# Interface mutations in a minibinder against a DUF6879 protein

The target was a DUF6879 domain-containing protein from Actinomycetes, and its sequence here may represent a single domain. The site was a mostly helical surface with a nonpolar patch and several acidic side chains, which the 78-residue minibinder faced with its first and third helices.

Target sequence: MESLDSAGWARLFDACRESACHLEMRDHYAVAEEAADIEKWRAGDWGPEQDAASKAGWLDLMRATSARGVRLRRARIVSEPVTEYIRFEHEGTPQNIAAGEEVRWLPRSRASGLALPGNDCWIFDRTTVLFNHFTGDGGWVGNELTTDARVALLCAEAFESVWELGIPHDTYVLR

Starting binder: NDLMNKARFDVEISEILLRRSGSTNPDLHRTYEAFSARFEELKADPGATAEEYRDLLARLAGLIKRIREEKAEIEANQ

In silico complex, binder last:
Amino acid sequence: MESLDSAGWARLFDACRESACHLEMRDHYAVAEEAADIEKWRAGDWGPEQDAASKAGWLDLMRATSARGVRLRRARIVSEPVTEYIRFEHEGTPQNIAAGEEVRWLPRSRASGLALPGNDCWIFDRTTVLFNHFTGDGGWVGNELTTDARVALLCAEAFESVWELGIPHDTYVLR
Amino acid sequence: NDLMNKARFDVEISEILLRRSGSTNPDLHRTYEAFSARFEELKADPGATAEEYRDLLARLAGLIKRIREEKAEIEANQ
Repeated sequence: MESLDSAGWARLFDACRESACHLEMRDHYAVAEEAADIEKWRAGDWGPEQDAASKAGWLDLMRATSARGVRLRRARIVSEPVTEYIRFEHEGTPQNIAAGEEVRWLPRSRASGLALPGNDCWIFDRTTVLFNHFTGDGGWVGNELTTDARVALLCAEAFESVWELGIPHDTYVLR
Repeated sequence: NDLMNKARFDVEISEILLRRSGSTNPDLHRTYEAFSARFEELKADPGATAEEYRDLLARLAGLIKRIREEKAEIEANQ
């Protein structure tokens, strides 16, 4: 299982005409080098400019995609009380929103009745699904791309179910 | 994502953006080449620090901004 390179990411967003949706369902991801950023944040040495610089290429891709009229939505299912990782991510979310993303949060306690896919994913134009695979301890494995109509419908409907129940970032109070 | 993967993404996105901009501005192209070379040095260095990668990320953010500004100027003159 291989990781999508930057040209692959650019192609997926360039081909996207109407909507790109990201469903995230993990409370943490085991990335050792982000520990240094979280340490700076923990010490009070992390702000909006540092956060934007840390993901500038991503934010630019989002701005360009949004400028073409593509609707960008991110839904995060989280367990409360939230992990330190989620608290860090929540604080950086205004930069994503400024780049054109709409972001909602769903406490896992409100998600019990939902039919969800097994892995985090991106859904492009309700037809193309990119799954993100992680190990049991949260380490990155790779991407899985599919245009299988049944899988795409499952994921797109799951995303909409989460979105409908989700709390907009501006009103979600971390617990 | 780790700092190396974030820097790799931004170097590669910078190349794509610069190519799509149609810019022939030699300062932009030289800046891109310098930052791409710096990334390869850090990637090859087992002692590369988080602060070195953060410095490169900040520089790449500035480059991406300059490329966007150049593209907007080119498009305004069409």

All structures and changes in binding were computed from modelled interfaces, and none was measured. Every mutation was made in the binder, and each mutant was built on the running best and compared with it.

## The N-terminus and helix 1

The first mutation, N1->W, replaced a loop residue that had no stable contact with the target. The mutant tied with the starting design in silico and was set aside. It could not be placed reliably on the target, so there was no evidence that the large ring found a partner.

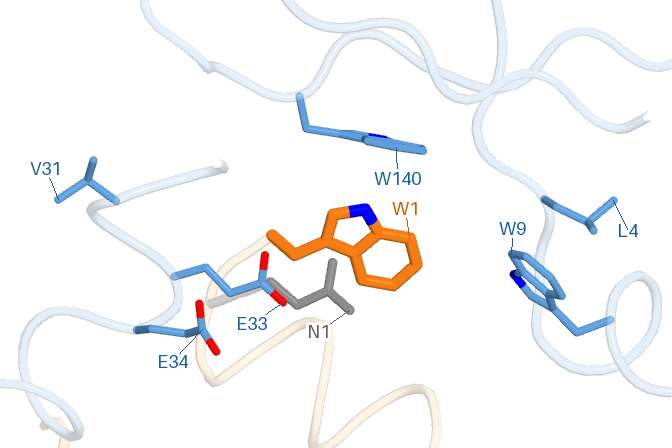
N1->W is shown with the old side chain in gray, the new one in orange, and target L4, W9, V31, E33, E34 and W140 in blue. Throughout, dashed lines are the polar contacts of just the one model drawn; some don't hold up in repeat predictions, and the text doesn't count them.

F9->I changed a helix 1 residue whose ring lay against target S6, W9, G57 and W58. This mutant underperformed in silico, and its binding mode was uncertain. Isoleucine is also hydrophobic, but its smaller, branched side chain probably could not cover the two tryptophans as a flat ring did.

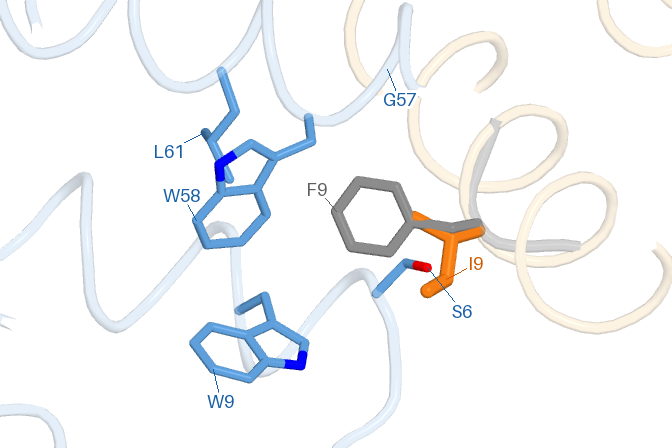
F9->I is overlaid on the starting pose, with target S6, W9, G57, W58 and L61.

K6->H altered the helix 1 lysine that formed a salt bridge with target D37. The result was inferior by the score. No dependable pose emerged, but histidine is shorter and mostly uncharged at neutral pH, so it likely made a poor partner for the aspartate.

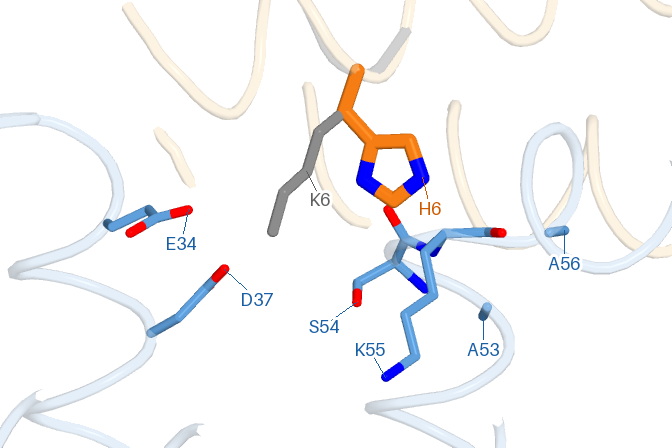
K6->H is laid onto the starting pose near target E34, D37 and S54.

K6->V put a small nonpolar residue in place of the same partner of target D37. It too underperformed in silico, with no settled placement. Together, the two substitutions suggested that this position needed lysine's reach, its charge, or both.

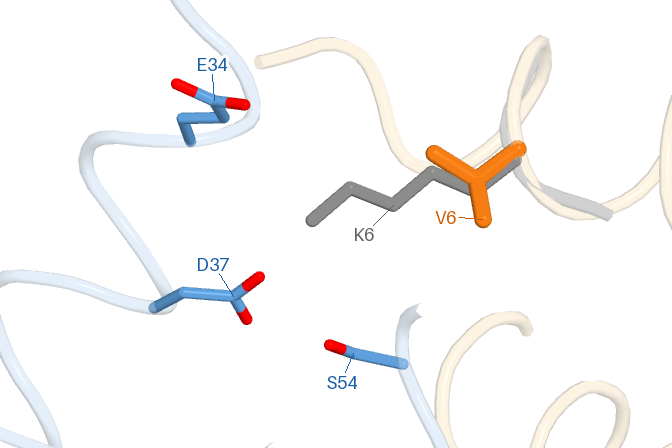
K6->V is superimposed on the starting pose beside target E34, D37 and S54.

D10->F exchanged a helix 1 aspartate that hydrogen-bonded to the backbone of target G57. By the score, the mutant was inferior. Its contacts could not be assigned, though phenylalanine cannot make that hydrogen bond and may have been too bulky so near the target's backbone.

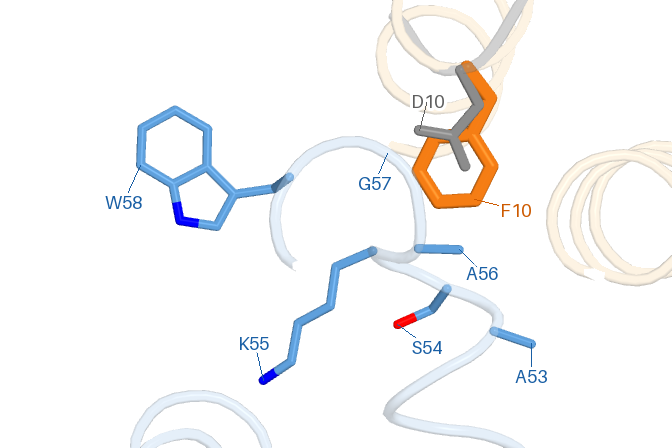
D10->F appears on the starting pose with target residues A53 through W58.

F9->Q placed a polar amide where the ring had met target S6, W9, G57 and W58. The mutant underperformed in silico and yielded no trustworthy pose. Since neither glutamine nor isoleucine could stand in, this patch seemed to favor a broad aromatic surface.

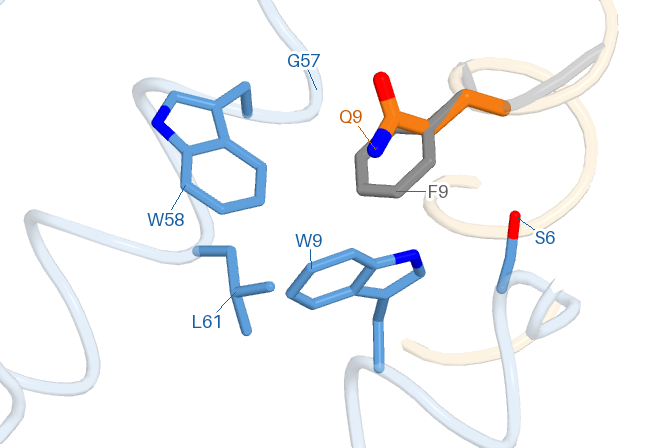
F9->Q is overlaid on the starting pose among target S6, W9, G57, W58 and L61.

## Helix 3 and the later turns of helix 1

In helix 3, E51->Y replaced a glutamate that was salt-bridged to target K40. This proved inferior by the score. The arrangement of the complex was unresolved, but loss of the charge pair was a plausible cause, as tyrosine is neutral.

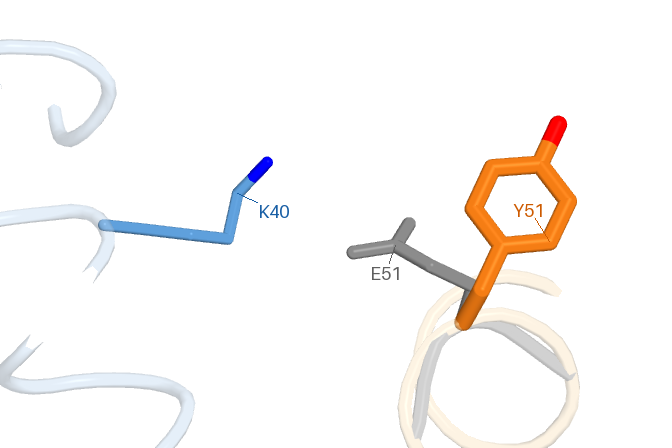
E51->Y is drawn on the starting pose with target K40.

I16->K introduced a charge at a helix 1 position that only grazed target S6, A7 and A10. The mutant underperformed in silico, leaving the starting design as the running best. No reliable pose was obtained, although lysine may have been costly to shield from water beside the two alanines.

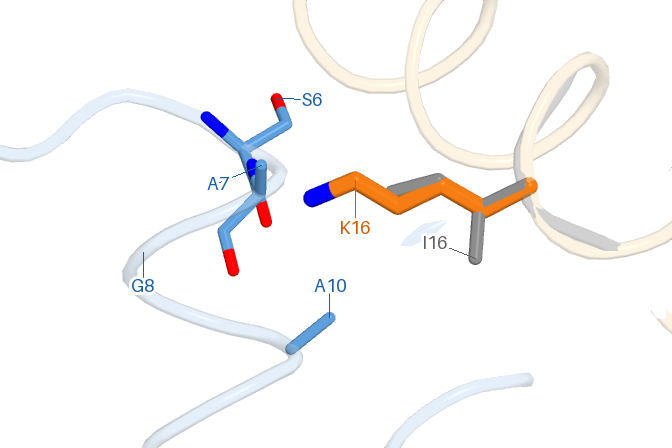
I16->K is laid onto the starting pose next to target S6, A7, G8 and A10.

I64->R changed a helix 3 residue that rested against target A56 and D60. It outperformed the starting design in silico by a large margin and became the running best. The arginine still lay against target D60 and added a salt bridge to it, probably suiting that acidic residue better than a hydrocarbon had.

The pose also shifted. Binder D2 and K6 gained hydrogen bonds to the backbones of target A32 and S54, respectively, and binder E12 met target A7. Binder F9 lost its packing with target S6 and G57, and binder D10 lost its bond to target G57. The predicted gain may therefore have reflected the reseating as well as the new charge pair.

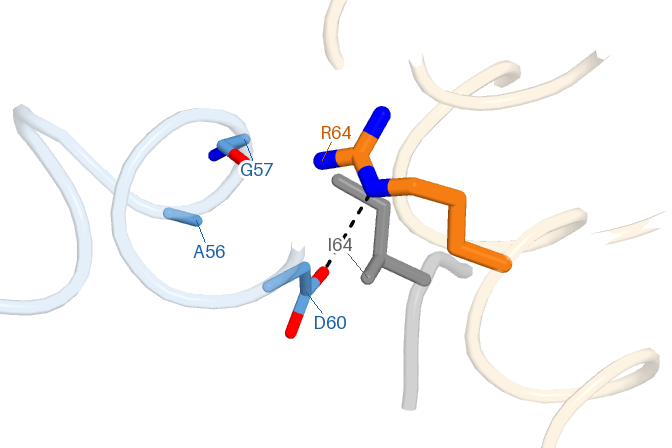
I64->R is shown with target A56, G57 and D60.

## The contact face of helix 1

With R64 carried forward, I13->V shortened a side chain that touched target G57 and L61. The mutant was superior by the score and became the running best. Valine kept only the contact with target L61, while binder N5 gained a backbone hydrogen bond to target S6 and binder E12 packed against target R11. The smaller residue may have let helix 1 settle closer.

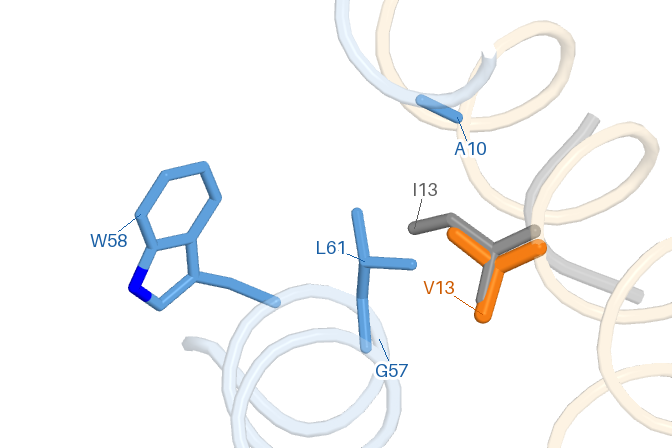
I13->V is shown among target A10, G57, W58 and L61.

N5->K replaced the asparagine whose backbone bonded to target S6. The score was essentially unchanged, and N5 stayed. Lysine merely brushed target S6 and W140, so its charge apparently found no useful partner.

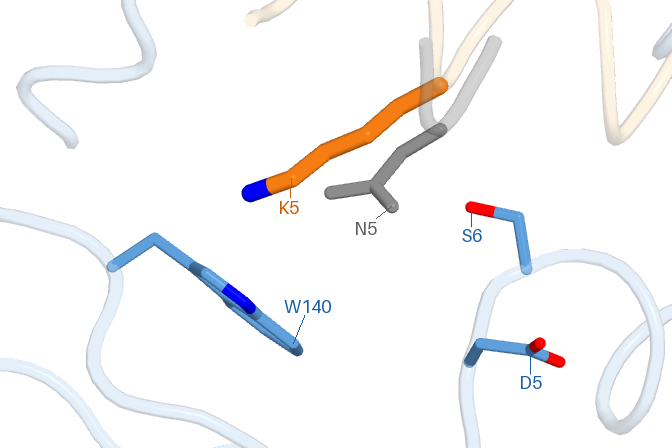
N5->K appears beside target D5, S6 and W140.

D2->Y swapped out the aspartate that hydrogen-bonded to the backbone of target A32. This mutant performed on a par with the running best in silico and was not kept. Tyrosine lay against target V31 and E33, perhaps trading a polar contact for packing of similar worth.

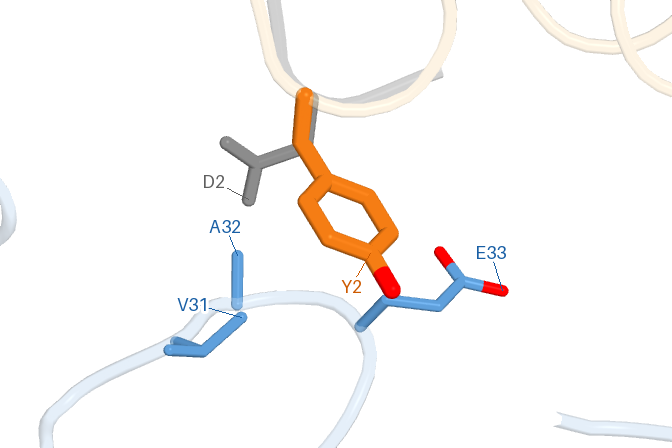
D2->Y is drawn with target V31, A32 and E33.

E12->A trimmed a glutamate that touched target A7 and R11 and formed a salt bridge with the latter. The mutant outperformed the running best in silico and took its place. Alanine retained only the contact with target A7. Elsewhere, binder F9 gained a backbone hydrogen bond to target S6, and binder L3 lost contact with target E33. Accommodating a long, charged side chain here may have cost more than its salt bridge returned.

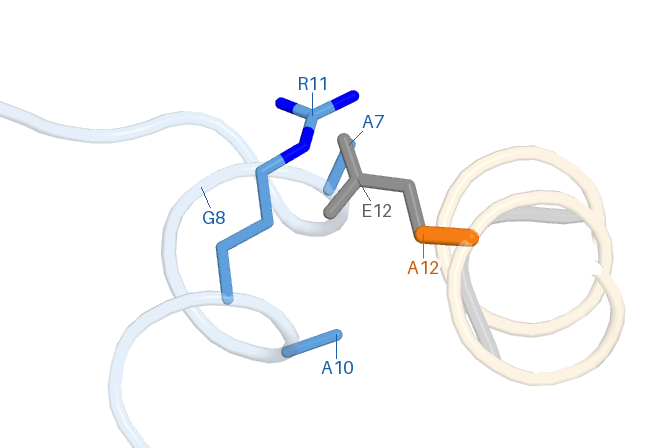
E12->A is shown against target A7, G8, A10 and R11.

## In and around the two contact helices

On the design carrying I64->R + I13->V + E12->A, the mutation G62->A changed a helix 3 residue with no persistent target contact. It made no real difference in silico and was dropped. Alanine did not engage the target either, and binder R68 came near the like-charged target R63. Alanine generally favors helices more than glycine does, but no benefit showed.

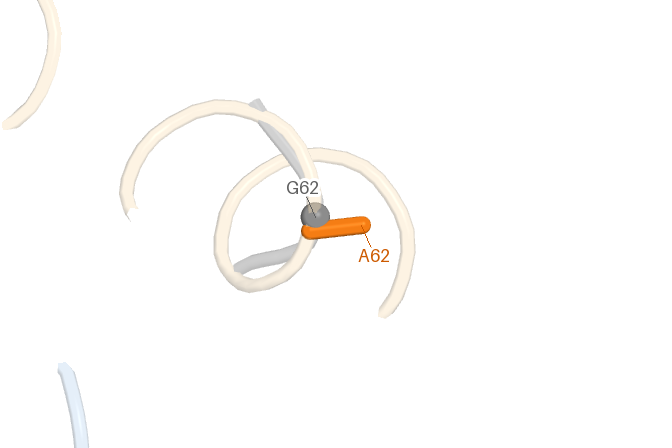
G62->A is shown with no target residue close enough to draw.

A12->T enlarged the residue resting on target A7. The two designs were comparable by the score, so alanine remained. Threonine reached target A10 and R11 as well as A7, which suggested that the position accepted either short, neutral residue and gained little from extra contact.

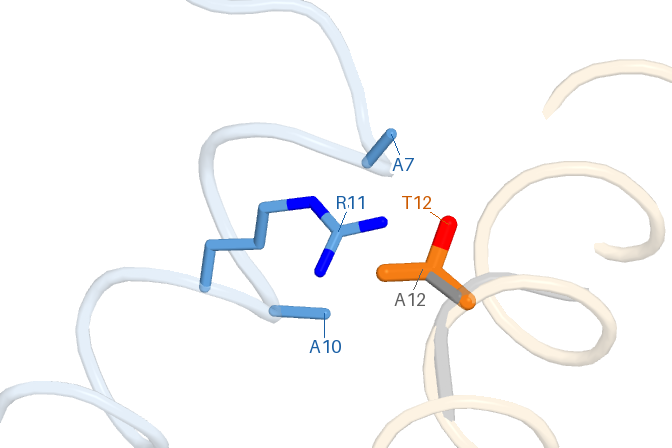
A12->T appears with target A7, A10 and R11.

D2->Y was tried again, now in a design where the aspartate only skimmed target A32 and E33. The mutant roughly matched the running best in silico and was not adopted. The ring leaned on target E33, but packing at this edge seemed to matter little.

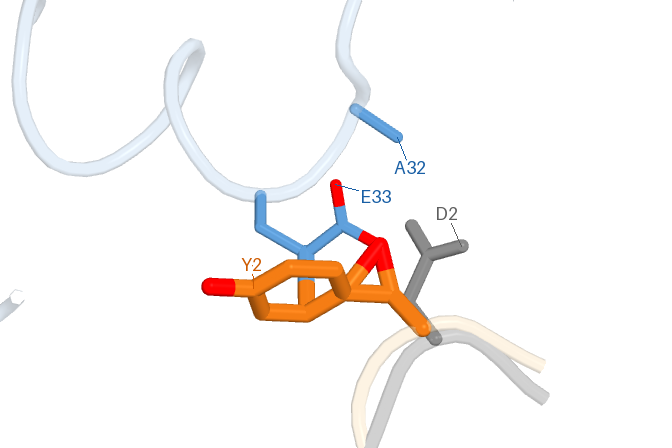
D2->Y is shown next to target A32 and E33.

D10->S shortened an aspartate that by then made only glancing contact with target G57. It came out level by the score, and D10 was retained. Serine had no lasting target contact, while binder F9 packed against target G57 and binder R68 approached target R63. Unlike the earlier phenylalanine, serine added no bulk and had no hydrogen bond to the target to disrupt, which may explain its tolerance.

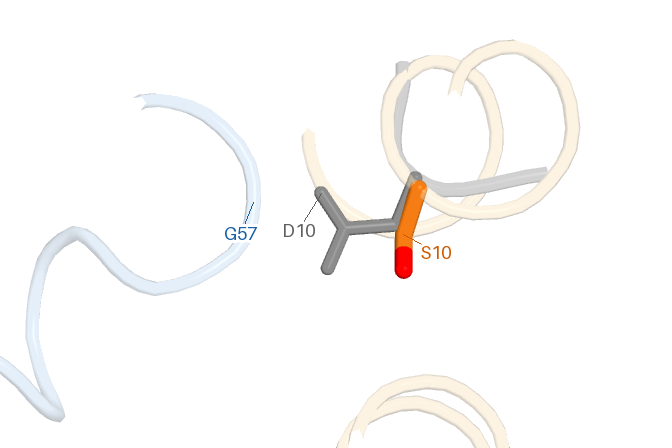
D10->S is drawn with target G57.

## The interface as a whole

The best design overall carried I64->R + I13->V + E12->A. It was far superior to the start by the score, and its interface was predicted with confidence.

Final binder: NDLMNKARFDVAVSEILLRRSGSTNPDLHRTYEAFSARFEELKADPGATAEEYRDLLARLAGLRKRIREEKAEIEANQ

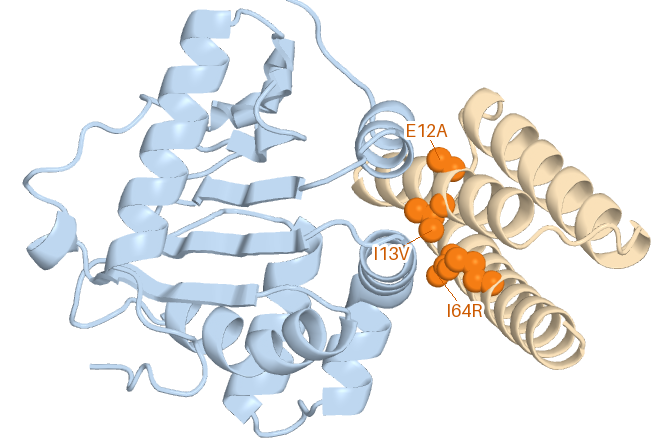
The final complex is shown with the target in pale blue, the binder in pale orange, and the side chains changed by I64->R + I13->V + E12->A as orange spheres.

The predictions favored a nonpolar center on helix 1. Its aromatic anchor, F9, lay against target S6, W9, A10, W58 and L61. Compact residues suited the neighboring binder positions: valine at 13 against target L61, and alanine or threonine at 12 against target A7. Binder I16 extended the packing to target A10, R11 and D14, and binder L17 to target A64.

Around that center, the preferred design met the target's aspartates with arginine. The clearest case was binder R64 with target D60, which binder R68 also bridged. Binder R8 paired with target D5, and binder R19 and R20 with target D14, although only the arginine at 64 was tested by mutation. Lysine was favored at binder position 6, where it ended up bonding to the backbone of target S54.

In the starting pose, at least, the predictions argued against isoleucine or glutamine at binder position 9, histidine or valine at 6, phenylalanine at 10, lysine at 16 and tyrosine at 51. Larger side chains at binder positions 1, 2, 5 and 62 brought no advantage. Predicted binding was best with an aromatic anchor, small neutral residues at 12 and 13, and positive charge facing the target's acidic rim.